# Side-chain changes in a minibinder against a Sphingomonadales toxin

The target is a toxin from Sphingomonadales.

Target sequence: MLEIVYTPHVHTKLEEIADYTIAEWGQTQAKKYLADIRSQIEFAAEFPGIGSAVYGLSPEYRKLKSGSHRIIYRTNDSQLIVVRIVHERDDVPDDLDR

Starting minibinder sequence: MKGLTEDQRRRLERLEIYKPFFFENFEDSLEENAKASGGQYEQVKEEFRQLKEQFEEYLKREYKEIEEEVKQQ

Structure prediction before any mutation:
């Protein structure tokens, strides 16, 4: 399993998702939703090739869906780097690695 | 089967989560990656065939490890 690394954007986004989902559904459902996101990231770290290409980004980027969010990641020899988590209605930034 | 430890239960739950994650994504990801490959469709198909074999072996290994642990309890 690749080592999971979060960018600072992802740390902040997970907090935002937690706050939003607590407000909408309460703590129990928010914990489950966030656990599902973390499970998808762990799954990608075990099987990074399962992710889909991300239109408009370099070929190294992949995505997986979790609930209403998409997890955008890339890999090197030892790491799965989670670069963004974006809501399905939001555009993916085109300058992730600048 | 004897009672499962909390660790064994979490590991089984993980496998039950991973199975739908893998199979629900497999065909769509194969198609999308093939389209993005610039015509390297056969190479992407082979990569996904190997990925499926790796996942099936992962499932077999994980279930077997838990079964062996339960037998020793």
């Amino acid at each position: 399993m690749l080592e999971i690394v979060y960018t600072p954007h992802v740390h902040t986004k997970l907090e935002e998702i937690a706050d939003y989902t607590i407000a909408e559904w309460g703590q129990t459902q928010a914990k489950k939703y966030l656990a599902d996101i973390r499970s998808q990231i762990e799954f990608a770290a075990e099987f990074p090739g399962i992710g889909s290409a991300v239109y408009g980004l370099s070929p190294e980027y992949r995505k997986l869906k979790s609930g209403s969010h998409r997890i955008i990641y890339r890999t090197n020899d030892s790491q799965l780097i989670v670069v963004r988590i974006v809501h399905e209605r939001d555009d993916v930034p085109d300058d992730l690695d600048r | 089967m004897k009672g499962l430890t909390e660790d064994q239960r979490r590991r089984l739950e993980r496998l039950e989560i991973y199975k739908p994650f893998f199979f629900e994504n497999f065909e769509d990801s194969l198609e999308e990656n093939a389209k993005a490959s610039g015509g390297q469709y056969e190479q992407v198909k082979e990569e996904f065939r190997q990925l499926k074999e790796q996942f099936e072996e992962y499932l077999k290994r994980e279930y077997k490890e838990i079964e062996e642990e339960v037998k020793q309890q």

All structures described here are computed, and the effects on binding are predictions drawn from them that no experiment has tested.

(1) The first round puts histidine in place of Phe21 in the binder's first helix, and the variant ranks about level with the starting design. Phenylalanine rests against the target's Ser39, Gln40 and Phe43. Histidine keeps these contacts and adds hydrogen bonds to Ser39 and Gln40, which may only repay the cost of taking a polar ring out of water. The starting design remains the reference, the best design so far, on which each variant is built.

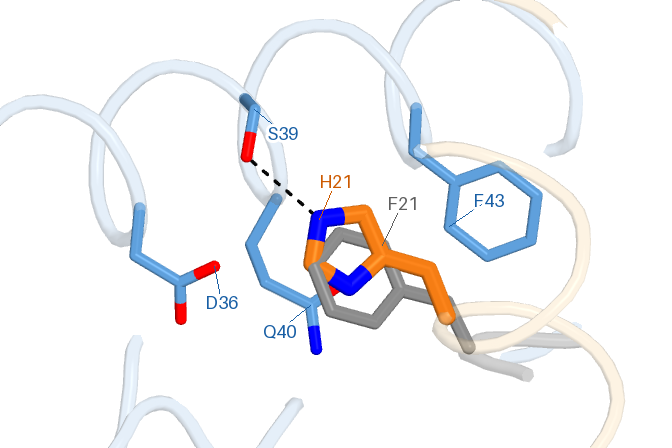
Histidine (orange) in place of the binder's Phe21 (gray), with target residues Ser39, Gln40 and Phe43 in blue. Each close-up shows one of several predicted models, with close polar atoms joined by dashes; only those that persist from model to model count as bonds in the text.

(2) With tyrosine in place of Phe26 and glutamate in place of Asn33, both in the first helix, the modelled interface deteriorates sharply. Either ring at position 26 touches the target's Ile50. Asn33 lies against target Ser52 and hydrogen-bonds to the backbone of the flanking Gly51 and Ala53, whereas glutamate keeps only the Ala53 bond. Elsewhere, binder Asn25 gains a bond to the backbone of target Lys65, and binder Leu51 leaves target Gly49. Glutamate's lack of a side-chain hydrogen-bond donor may matter, although the two changes cannot be separated.

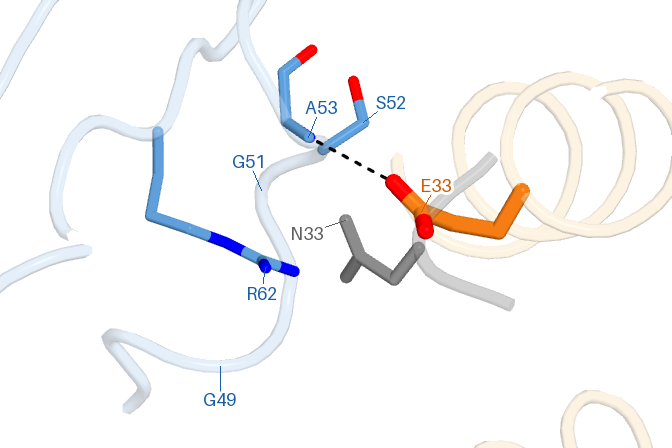
Glutamate in place of Asn33, beside the target's Gly51, Ser52 and Ala53.

(3) Tyrosine in place of Phe22, together with leucine in place of Phe48 in the second helix, ranks far below the reference. Phe22 sits against the target's Phe43 and Ile50, while Phe48 only grazes target Gly49 and Ile50. The variant cannot be placed reliably on the target, so its contacts are unknown. A hydroxyl may be unwelcome on this nonpolar patch, or the smaller residue at 48 may unsettle the binder's own packing.

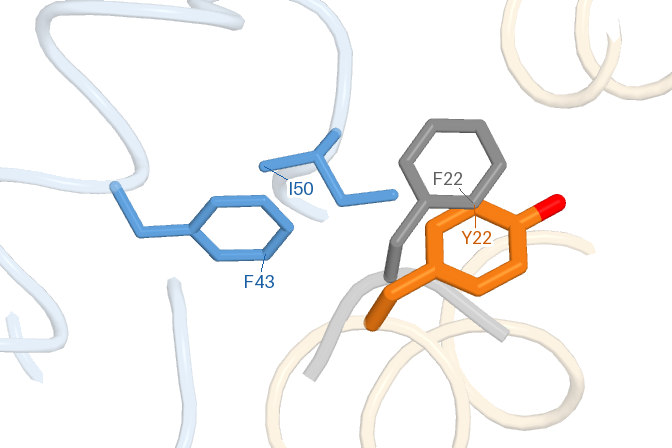
Tyrosine in place of Phe22, with the target's Phe43 and Ile50.

(4) This round combines threonine in place of Asn33 with methionine in place of Leu51, and the design ranks much lower. Threonine touches the target's Ala53 and bonds to its backbone but gives up Gly51 and Ser52, plausibly because its reach is shorter. In the second helix, methionine retains leucine's contacts with target Gly49 and Ile50 but loses Phe47. Either loss could account for the decline.

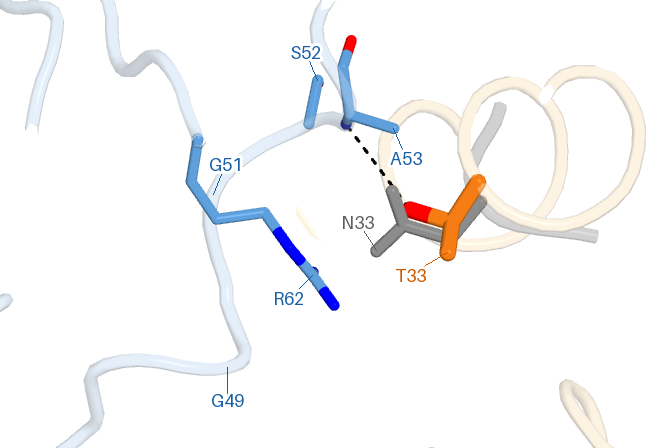
Threonine in place of Asn33, near the target's Gly51, Ser52 and Ala53.

(5) Isoleucine in place of Tyr58, in the second helix, makes the modelled interface deteriorate severely. The tyrosine lies against the target's Glu46 and Phe47, and without it no dependable arrangement of the complex emerges. Since this is the only change, hydrophobic character alone appears insufficient here: a short, branched side chain probably cannot replace the reach and flat face of the ring.

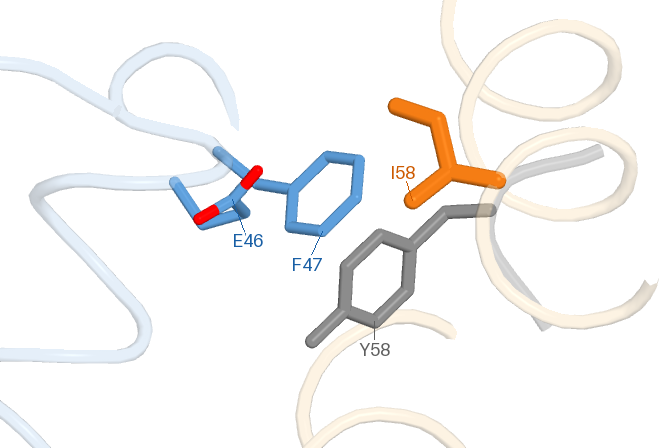
Isoleucine in place of Tyr58, with the variant superimposed on the reference complex beside target Glu46 and Phe47.

(6) A variant carrying isoleucine in place of Phe22 and aspartate in place of Phe48 ranks far lower. It lacks the ring that meets the target's Phe43 and Ile50, and it has a charge where Phe48 brushes target Gly49 and Ile50. Both changes could disturb nonpolar packing, but the binder's position is too uncertain for contacts to settle the matter.

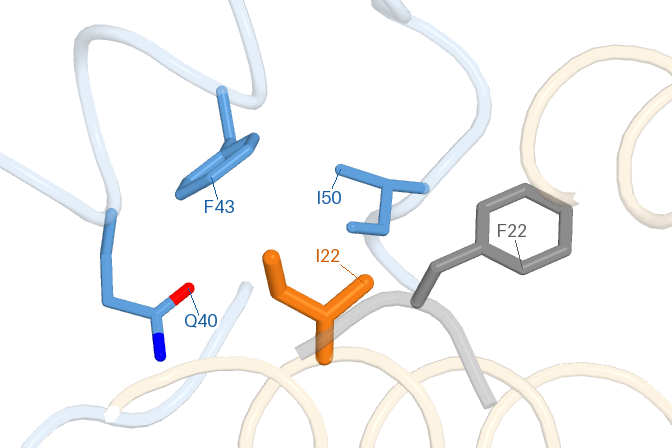
Isoleucine in place of Phe22, with the target's Gln40, Phe43 and Ile50.

(7) When isoleucine in place of Phe22 is paired with alanine in place of Leu51, the design again ranks far lower. In the reference, both residues meet the target's Ile50, with Phe22 also covering target Phe43 and Leu51 reaching target Phe47 and Gly49. Shrinking both presumably removes much of this cover, though no trustworthy model of the complex confirms it.

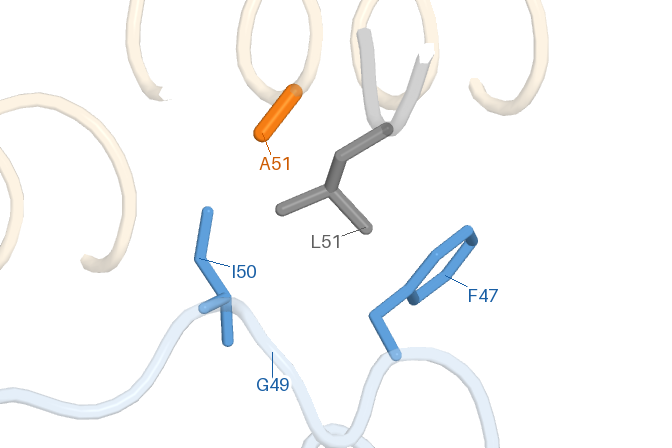
Alanine in place of Leu51, with the target's Phe47, Gly49 and Ile50.

(8) Phenylalanine in place of Tyr18 and methionine in place of Asn33 bring a large deterioration of the modelled interface. Tyr18, in the first helix, leans on the target's Phe43, and Asn33 bonds to the backbone of the target's Gly51 and Ala53. The variant has no reliable placement. Methionine's side chain cannot reproduce those bonds, which is one plausible cause, but the missing tyrosine hydroxyl may also contribute.

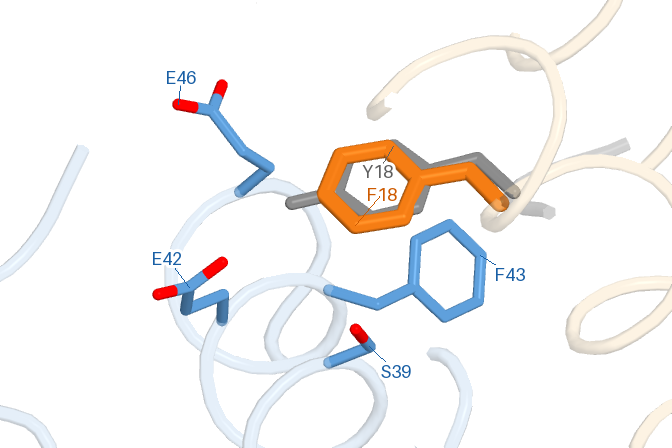
Phenylalanine in place of Tyr18, among the target's Ser39, Glu42, Phe43 and Glu46.

(9) With valine in place of Phe21, the modelled interface improves. Valine keeps the contact with the target's Phe43 and exchanges Ser39 and Gln40 for Leu64 on a target strand. Nearby, binder Ile17 reaches target Ser39, while binder Asn25 leaves target Ile50 to lie against Lys65 and bond to its backbone. Binder Leu51 loses target Gly49. Given that histidine makes little difference at position 21, a side chain smaller than either ring may let the helix settle more favorably. This variant becomes the reference.

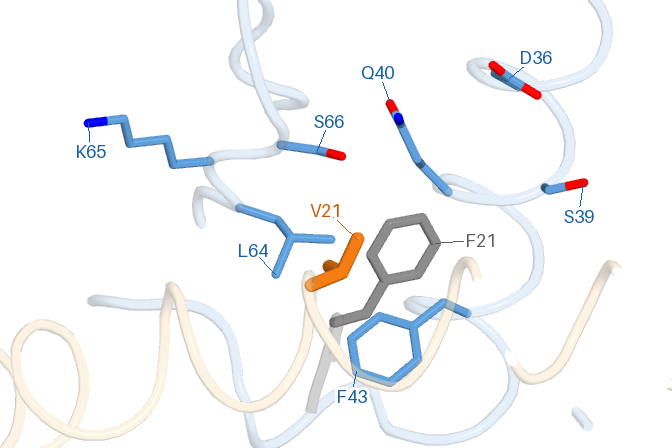
Valine in place of Phe21, with target residues including Ser39, Gln40, Phe43, Leu64 and Lys65.

(10) Tryptophan in place of Phe55, in the second helix, ranks much lower than the new reference. Both rings contact the target's Phe43 and Phe47, and the differences appear in the first helix, where Val21 loses target Leu64 and Asn25 shifts its packing from target Lys65 to Ile50. The larger indole may nudge the binder out of its preferred seating.

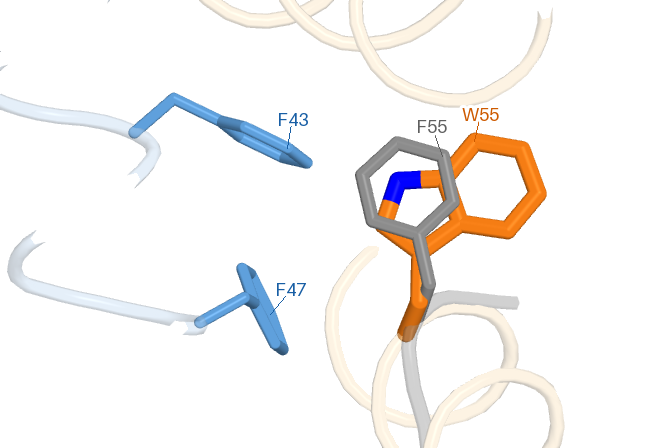
Tryptophan in place of Phe55, beside the target's Phe43 and Phe47.

(11) Lysine in place of Glu24 comes with glycine in place of Asn33, and the modelled interface deteriorates greatly. Glu24 only skims the target's Lys65, Ser66 and Gly67, whereas Asn33 holds the target loop from Gly51 to Ala53. The new contacts cannot be assigned with confidence. Glycine removes the bonding amide and tends to destabilize helices, and lysine might be repelled by target Lys65, so either could be responsible.

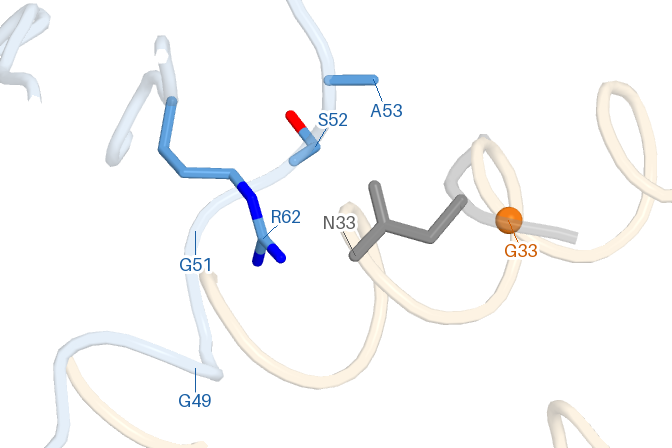
Glycine in place of Asn33, with the variant overlaid on the reference complex near target Gly51, Ser52 and Ala53.

(12) A design with lysine in place of Phe23 and histidine in place of Asn25, both in the first helix, ranks higher. Neither residue at position 23 makes lasting contact with the target. Histidine gives up asparagine's bond to the backbone of target Lys65, but stays against Leu64 and Lys65, extends to Ile50 and Gln40, and hydrogen-bonds to the latter. Binder Glu24 also bonds to target Gln40, and binder Tyr18 now touches target Glu46 and bonds to the backbone of Glu42. Meanwhile, the binder's Ile17, Val21 and Phe26 ease away from target Ser39, Leu64 and Ile50, respectively. The imidazole, able both to pack and to bond, seems suited to this mixed surface, although an indirect benefit from lysine cannot be excluded. Both changes join Val21 in the reference.

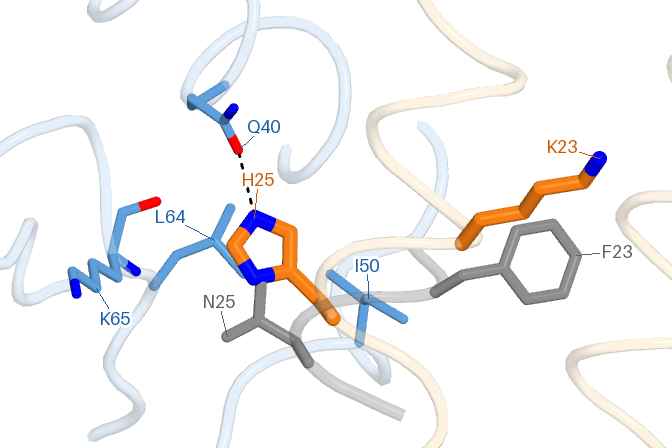
Histidine in place of Asn25 and lysine in place of Phe23, with the target's Gln40, Ile50, Leu64 and Lys65.

(13) Arginine in place of Asn33, made alone, ranks far lower. It still touches the target's Ser52, but bonds to the backbone of Ile50 and Gly51 instead of Gly51 and Ala53, and brings its positive charge close to target Arg62. Binder Ser29 loses its hold on target Ile50 and Ser52, and binder Glu32 loses its bond to Ser52. Repulsion may add to the damage, but the broader inference is that asparagine fits this loop in a way that none of its replacements reproduces.

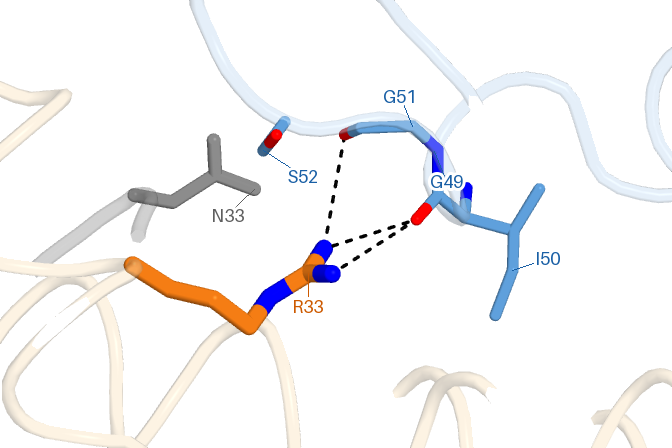
Arginine in place of Asn33, with the reference binder superimposed on the variant complex beside target Ile50, Gly51 and Ser52.

(14) With histidine in place of Val21 and serine in place of Phe26, the modelled interface deteriorates steeply. Histidine keeps valine's contacts with the target's Gln40 and Phe43 and, as in the first round, bonds to Ser39 and Gln40. Position 26 remains at the fringe of target Ile50. Binder His25 gains target Phe43 and binder Ser29 bonds to the backbone of target Ser52, but binder Tyr18 loses target Glu42 and Glu46. Renewed bulk at 21 may displace Tyr18, or serine may weaken the helix. In either case, the new hydrogen bonds do not compensate.

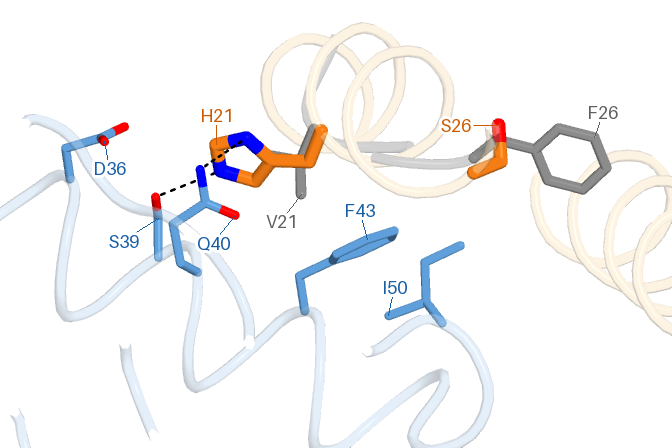
Histidine in place of Val21 and serine in place of Phe26, with the target's Ser39, Gln40, Phe43 and Ile50.

(15) Aspartate in place of Tyr58 ranks far beneath the reference. The ring that rests on the target's Glu46 and Phe47 is gone, and the complex is no longer modelled with confidence. Aspartate could be repelled by target Glu46, but uncharged isoleucine also fares badly here, so loss of the tyrosine's packing is the simpler explanation.

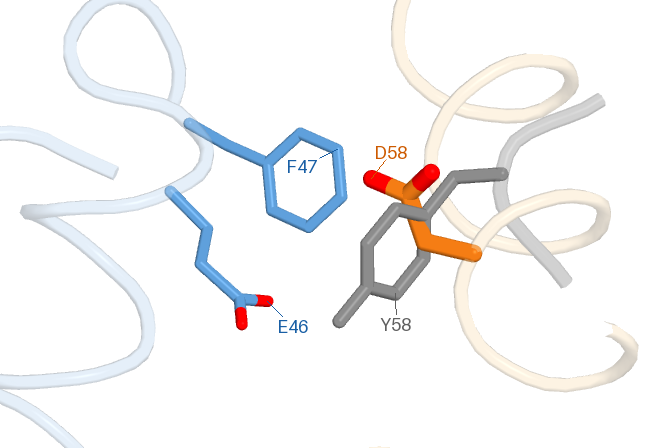
Aspartate in place of Tyr58, with the target's Glu46 and Phe47.

(16) Putting aspartate in place of Phe55 causes the modelled interface to deteriorate drastically. Phenylalanine spans the target's Phe43 and Phe47, whereas the variant finds no well-defined position. A small, charged group is probably a poor partner for these rings. Taken with the tryptophan result, this suggests that both size and nonpolar character matter, and the reference keeps Phe55.

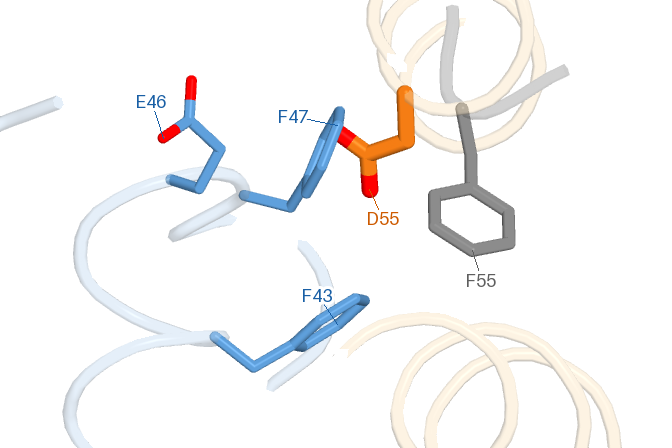
Aspartate in place of Phe55, with the variant overlaid on the reference complex near target Phe43, Glu46 and Phe47.

The best design overall is that of round 12, with valine in place of Phe21, lysine in place of Phe23 and histidine in place of Asn25. It ranks far higher than the starting design, and its interface is predicted with confidence.

Final sequence: MKGLTEDQRRRLERLEIYKPVFKEHFEDSLEENAKASGGQYEQVKEEFRQLKEQFEEYLKREYKEIEEEVKQQ

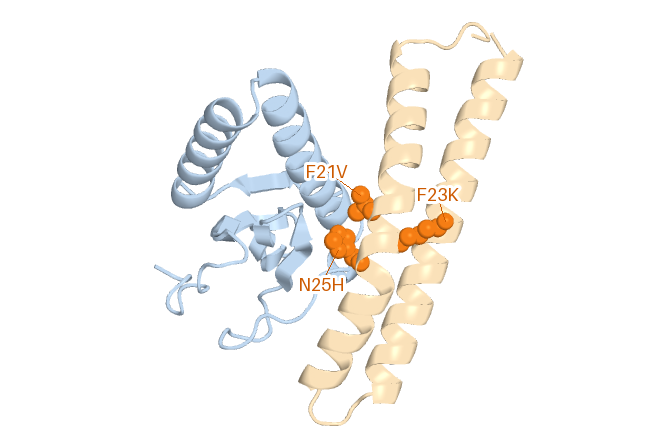
The whole final complex, with the target in pale blue, the binder in pale orange and the side chains that differ from the start as orange spheres.

The predictions favor a binder that covers the target's nonpolar Phe43, Phe47 and Ile50, using Tyr18, Val21 and Phe22 from the first helix and Leu51, Phe55 and Tyr58 from the second. Single changes support a compact nonpolar residue at 21, phenylalanine at 55 and tyrosine at 58. The case for keeping Tyr18, Phe22 and Leu51 is less direct, resting on their contacts and on paired changes.

Around this patch, the models favor polar side chains of suitable reach. Binder His25, assessed only alongside Lys23, lies between the target's Gln40, Ile50, Leu64 and Lys65, and binder Glu24 also bonds to Gln40. The binder's Ser29 and Asn33 bond to the backbone of the target loop from Ile50 to Ala53, while its Glu32 bonds to target Ser52 and forms a salt bridge with Lys63. The predictions argue against returning a ring to position 21, replacing Asn33, putting extra bulk or a negative charge at 55, and removing the ring at 58.